# Fitting a minibinder to diadenosine tetraphosphate hydrolase

How does a small protein grip a surface that is partly greasy and partly charged? Prolines, a leucine and a histidine lie here among acidic side chains, so a binder must cover nonpolar atoms without stranding polar groups away from water. The site belongs to diadenosine tetraphosphate hydrolase from an unclassified Synechococcus, and our binder has 72 residues.

Target: MAGLNCGVCEIQAELEPAADSLLYCGGPWLLRHHPHPSPLVGWLLLDTRRHVPGPDAFDEAEAAAFGPMLRRCSALVKELAGCDRVYAIAFGEGARHFHLHLIPRHGADSGTESWRVADLYRAVVAGEQLPADPVAVASFLCQARARCACW

Starting binder: QRKTFEEKLKEAKELAEEYEEKGFEVSGVHINYEDGDRAYITLRNPDFMLVIEVYRRGNRVRMKLYIYRYRR

Co-folded model of the target and the binder:
Amino acid sequence: MAGLNCGVCEIQAELEPAADSLLYCGGPWLLRHHPHPSPLVGWLLLDTRRHVPGPDAFDEAEAAAFGPMLRRCSALVKELAGCDRVYAIAFGEGARHFHLHLIPRHGADSGTESWRVADLYRAVVAGEQLPADPVAVASFLCQARARCACW
Amino acid sequence: QRKTFEEKLKEAKELAEEYEEKGFEVSGVHINYEDGDRAYITLRNPDFMLVIEVYRRGNRVRMKLYIYRYRR
């Protein structure tokens, strides 16, 4: 019954090659952009493909590939978003399928500070704050896919 | 199915023209015909950003208008 009533599983099932959000699907990991309304251009999600509730439940392939994937995906965000650093955050209370947020931290944008990113996310999702322009996200995705095609 | 997406996209472009007549400017257009058919038209005026989204959901193509007010 893994995957029933799971928003991450549903999103993954709807993704197609070259779909708007999908960037890479390799081995046990899948990389996608946060869908509209997204808080930032370059806000990525790194999912386990399998419905896994958290890191303590990774299988051997998931665990072995995680560090390399984390490094590779973080470098992608930093390069293409032009940000100062990349935050990696996993919260799981709403969705128990593991997904790691990779968030571009722009030093000039206080809304991307570590203690404020949850507020930014909430405000955008609630419609209280302007989301990233989906056309800008699409441009980002185009560039990111070209890079991921080399992986 | 491509025709259905193109018909909905034509409706979205007509809606964007109606908003341009009301003082909005088109600030971006993205159309993806690959698997998953999806398009965005972004329009702006001093107070609002509008996003017109055309997308496939199952065997239907839908159009949705999002209205976002700039923060104060």

Every structure and every change in binding described here is computed, not measured. Each design puts one mutation into the template, the best binder so far.

## The sheet and its neighbouring loops

Binder Thr42, on the second strand, rests against the target's Asp133 and hydrogen bonds to it. Does T42N make a weaker binder? Yes, the prediction is weaker. The complex can no longer be placed with confidence, so we cannot read new contacts. Perhaps asparagine, which suits strands less well than branched threonine, disturbs the local fit.

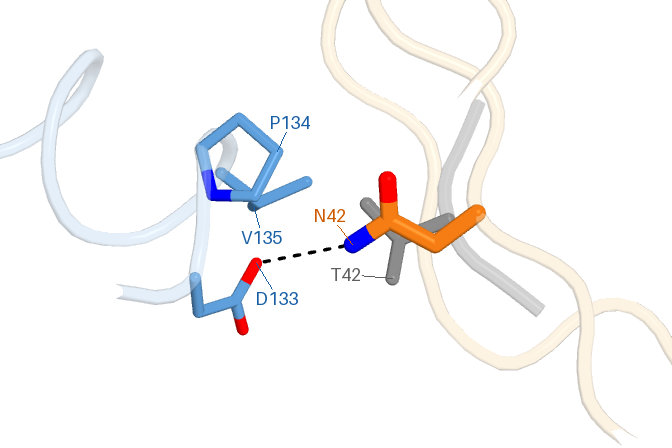
T42N beside target Asp133, Pro134 and Val135, with the old side chain gray, the new one orange and target residues blue. These views use one predicted model apiece and draw its polar contacts as dashes; a bond that most other predictions lack is treated as absent in the text.

Binder Tyr70 lies in a loop against target Leu130. Were it to become glutamate, in Y70E, how would the design fare? Likely on par with the template. Glutamate only grazes the leucine, and binder Arg44 loses its salt bridge to target Asp133. Neither contact seems essential, and Tyr70 stays.

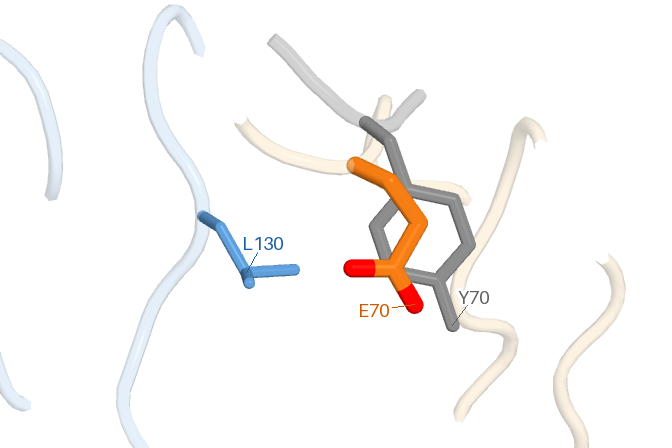
Y70E beside target Leu130.

On the binder's first strand, Val29 just brushes target Val135. Does V29I cost anything? No, predicted binding holds. Isoleucine makes the same glancing contact, so its extra carbon apparently finds nothing to cover. We keep valine.

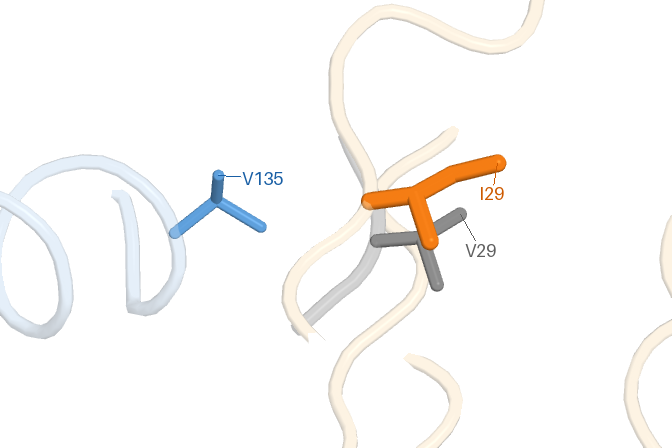
V29I beside target Val135.

Binder Tyr40, on the second strand, lies against target Pro134. Does Y40N lose or gain affinity? It is predicted to lose, and no reliable bound arrangement emerges. An aromatic face can cover a proline ring, which a small polar amide probably cannot do as well.

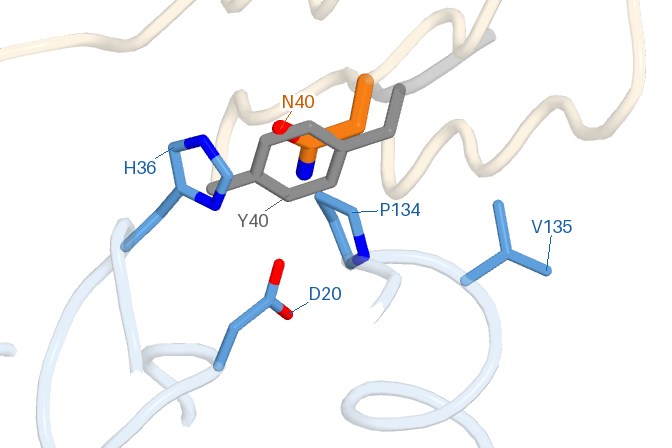
Y40N with target Asp20, His36, Pro134 and Val135.

Binder Asp35 sits in a loop near target Glu16, one negative charge beside another. Can D35Y out-bind the template? In the model it can. Tyrosine settles against target Asp20 and Arg145. Relief of repulsion and added packing may both help, though this one mutation cannot separate them. D35Y joins the template.

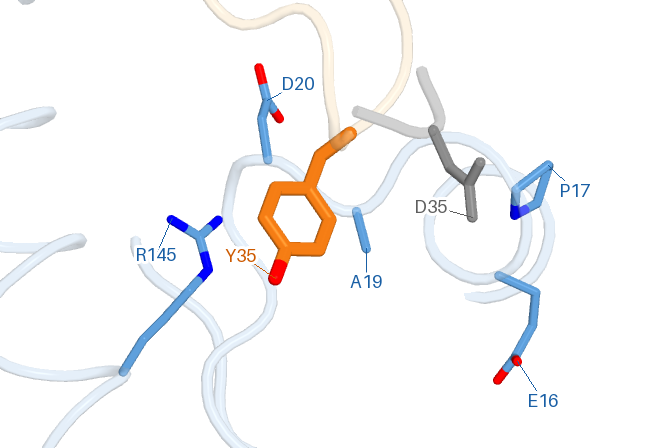
D35Y with target Glu16, Pro17, Ala19, Asp20 and Arg145.

## The target's prolines and histidine

Binder Met49, on the third strand, touches target Leu130 and Pro131. Does M49W impair binding? No, it improves predicted binding greatly. Tryptophan lies across target Pro131, Asp133 and Pro134, and its broad, rigid ring plausibly covers this stretch better than a flexible methionine.

The interface also adjusts elsewhere. Binder His30 and Asp37 gain hydrogen bonds to target Asp20, the latter to its backbone, and binder Tyr35 trades target Arg145 for Ala18. Binder Thr42 lets go of target Asp133, so that hydrogen bond is evidently dispensable here. The template now carries D35Y/M49W.

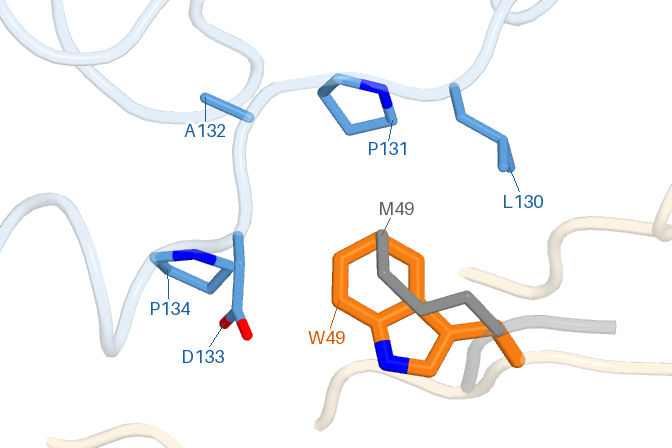
M49W with the target stretch from Leu130 to Pro134.

Binder Tyr68, on the fourth strand, hydrogen bonds to target His36 and leans on Leu130 and Pro131. Would Y68F give a weaker binder? Yes, a much weaker one by prediction. Phenylalanine contacts all of these target residues but has no hydroxyl for the hydrogen bond. Binder Asp37 also loses its bond to the backbone of target Asp20. Since the ring packing survives, the hydroxyl's link to the histidine is the likeliest thing we are missing.

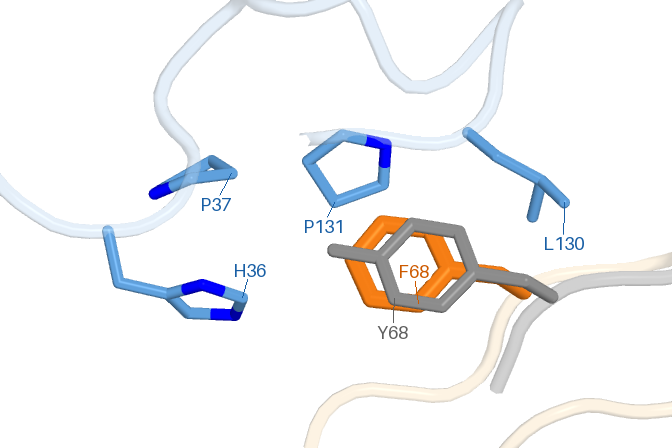
Y68F with target His36, Pro37, Leu130 and Pro131.

## Around target Asp20 and Pro134

Binder Asn32, on the first strand, touches and hydrogen bonds to target Asp20. How would N32R compare with the template? Likely about level. Arginine forms a salt bridge with target Asp20 and a hydrogen bond to the backbone of Ala18, but it also approaches the positive Arg145 there. Attraction and repulsion may cancel, and Asn32 stays.

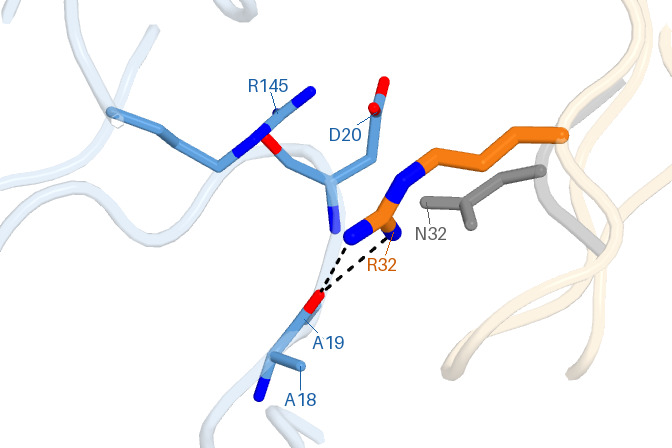
N32R with target Ala18, Ala19, Asp20 and Arg145.

In the current template, binder Tyr40 contacts both His36 and Pro134 of the target. Is there a price for Y40F? None is predicted. Phenylalanine keeps both contacts, suggesting that the ring does the work at this position. Notice that the same mutation means different things at binder positions 40 and 68, where only the latter hydroxyl bonds to the target. The template is unchanged.

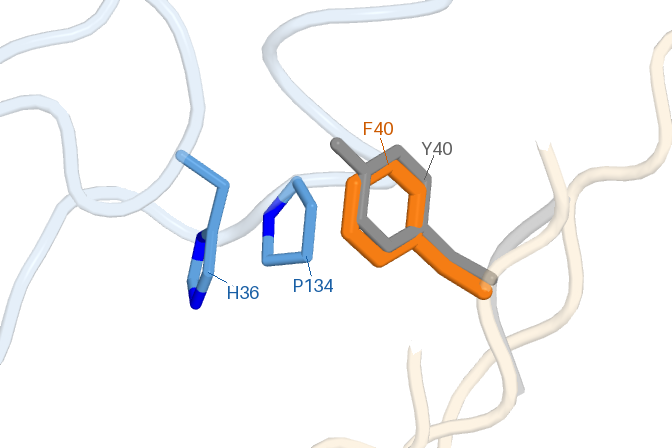
Y40F with target His36 and Pro134.

Binder Val51, on the third strand, also meets target His36 and Pro134. Is affinity lost or gained with V51Y? Much is lost, the model says. Tyrosine keeps only the proline contact, and binder His30 and Asn32 lose their hydrogen bonds to target Asp20. The ring is probably too bulky for the space valine fills, and nudges the sheet out of its fit.

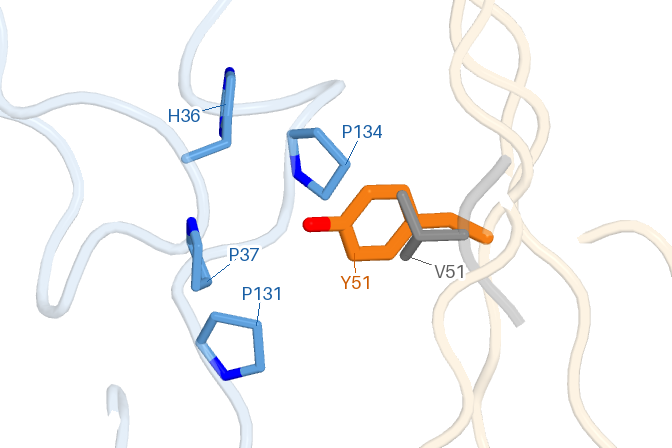
V51Y with target His36, Pro37, Pro131 and Pro134.

Binder Arg38, on the second strand, rests against target Asp20. Can R38Y outdo the template? No, it is predicted to fall short. Tyrosine still touches the aspartate, but the hydrogen bonds to it from binder His30 and Asn32 disappear. A positive side chain may simply suit this acid better, even though the template shows no salt bridge between them.

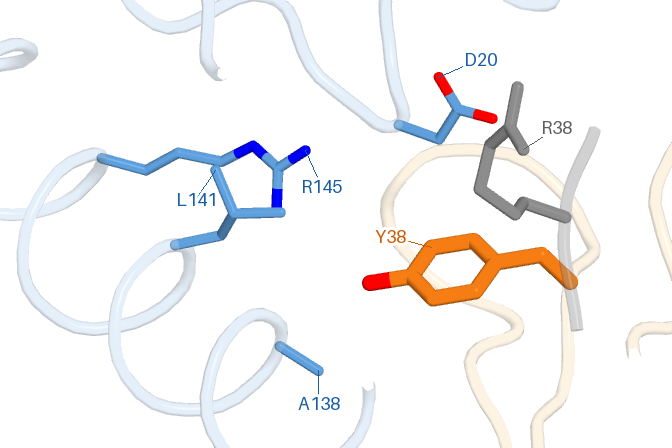
R38Y with target Asp20, Ala138, Leu141 and Arg145.

Binder Trp49 covers target Pro131, Asp133 and Pro134. Does W49R harm binding? Yes, the predicted damage is large, and the model finds no trustworthy placement. Although arginine could in principle pair with the aspartate, the prolines on either side seem to favor a nonpolar cover, as methionine and especially tryptophan provide.

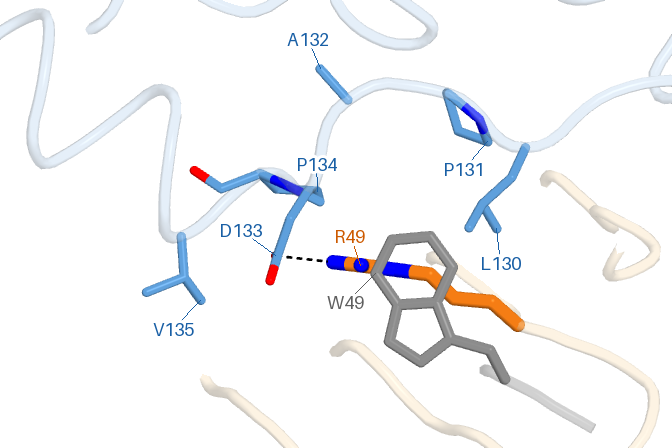
W49R with the target stretch from Leu130 to Val135.

Return to binder Tyr40, lying on target His36 and Pro134. Is the binder weaker with Y40G? Far weaker, as modelled. Glycine makes no lasting target contact, and the binder shifts position. Its Arg38 gains a salt bridge to target Asp20, while its His30 and Asn32 lose their hydrogen bonds there. Removing the ring probably takes away a support for the whole arrangement, and glycine may loosen the strand too.

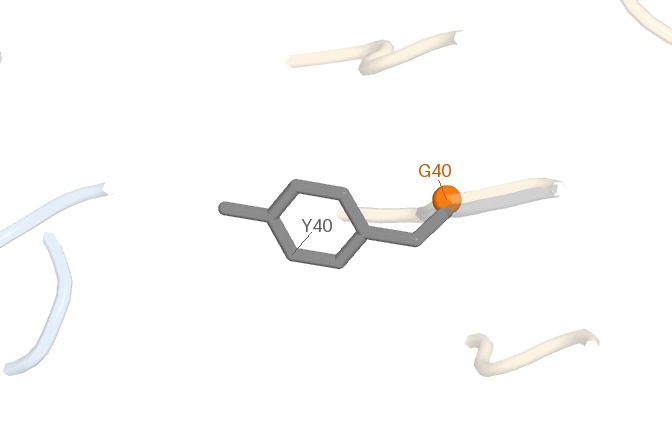
Y40G, with the old binder laid onto the new pose and no target residue close enough to draw.

## The acidic edge and the middle of the sheet

Binder Arg57, on the third strand, touches target Glu14 and forms a salt bridge with it. What would R57M do? It would likely match the template. Methionine keeps the contact without the charge. Water may compete so well at this edge that the ion pair adds little, and we retain arginine.

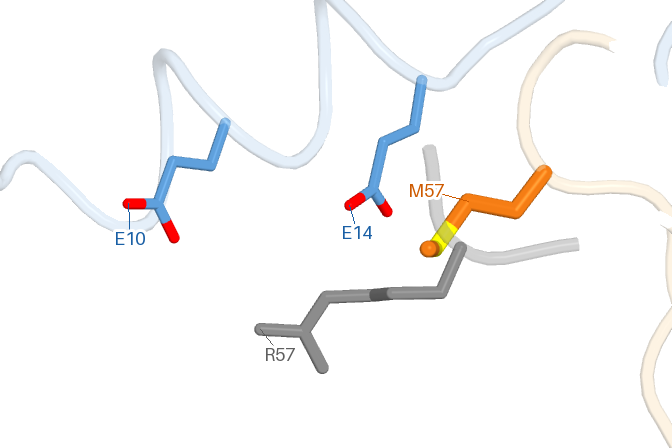
R57M with target Glu10 and Glu14.

Next door, binder Arg56 only skims target Glu14. Does R56K give up any binding? No, the computed result is about the same. Lysine skims target Glu16 instead, and binder Asp37 loses its bond to the backbone of target Asp20 without evident penalty. Either positive side chain seems acceptable at so marginal a position, and Arg56 stays.

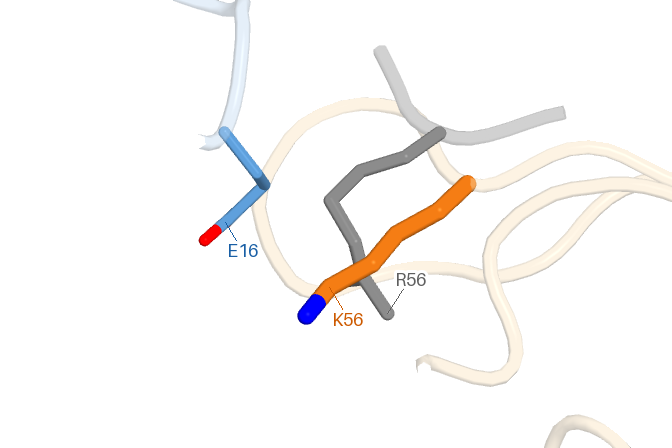
R56K beside target Glu16.

Binder Tyr40 still sits against target His36 and Pro134. Does Y40W lose or gain affinity? It is predicted to gain. Tryptophan keeps the same partners and may cover them more fully, which fits the series: glycine and asparagine fare worse than tyrosine, while phenylalanine ties.

Binder Tyr35 now packs against target Asp20 and forms a backbone hydrogen bond with it, and binder His30 reaches target Val135. Binder His30 and Asn32 lose their bonds to target Asp20, just as in several weaker designs, so that loss alone cannot explain those results. Y40W enters the template.

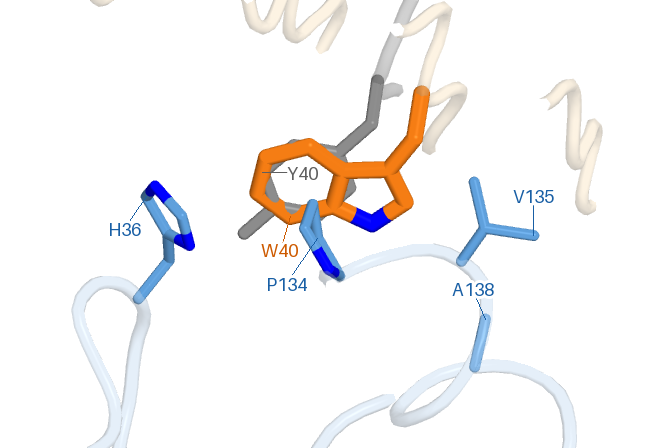
Y40W with target His36, Pro134, Val135 and Ala138.

## What the target asks of a binder

The best design carries D35Y/Y40W/M49W. It is predicted to bind far better than the starting binder, with a confidently modelled interface.

Final binder: QRKTFEEKLKEAKELAEEYEEKGFEVSGVHINYEYGDRAWITLRNPDFWLVIEVYRRGNRVRMKLYIYRYRR

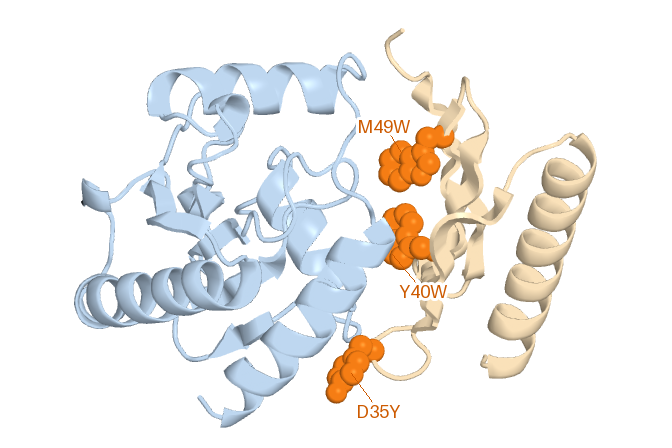
The final complex, with the target pale blue, the binder pale orange and side chains that differ from the start as orange spheres.

The predictions favor broad aromatic cover for the target's Pro131, Pro134 and His36, best supplied by tryptophans at binder positions 40 and 49. Beside these, they favor a compact valine at 51 and a tyrosine at 68 whose hydroxyl can reach the target histidine. Near target Asp20 and Arg145, they prefer tyrosine to aspartate at binder position 35, and arginine to tyrosine at 38. In the final model, that arginine forms a salt bridge with the aspartate.

Binder positions 29, 32, 56, 57 and 70 tolerate the mutations tried, and neither adding nor removing a salt bridge there moves the prediction appreciably. What the predictions discourage in the binder is a small residue at 40, arginine at 49, a bulky ring at 51, loss of the hydroxyl at 68 and, at least in the starting design, asparagine at 42.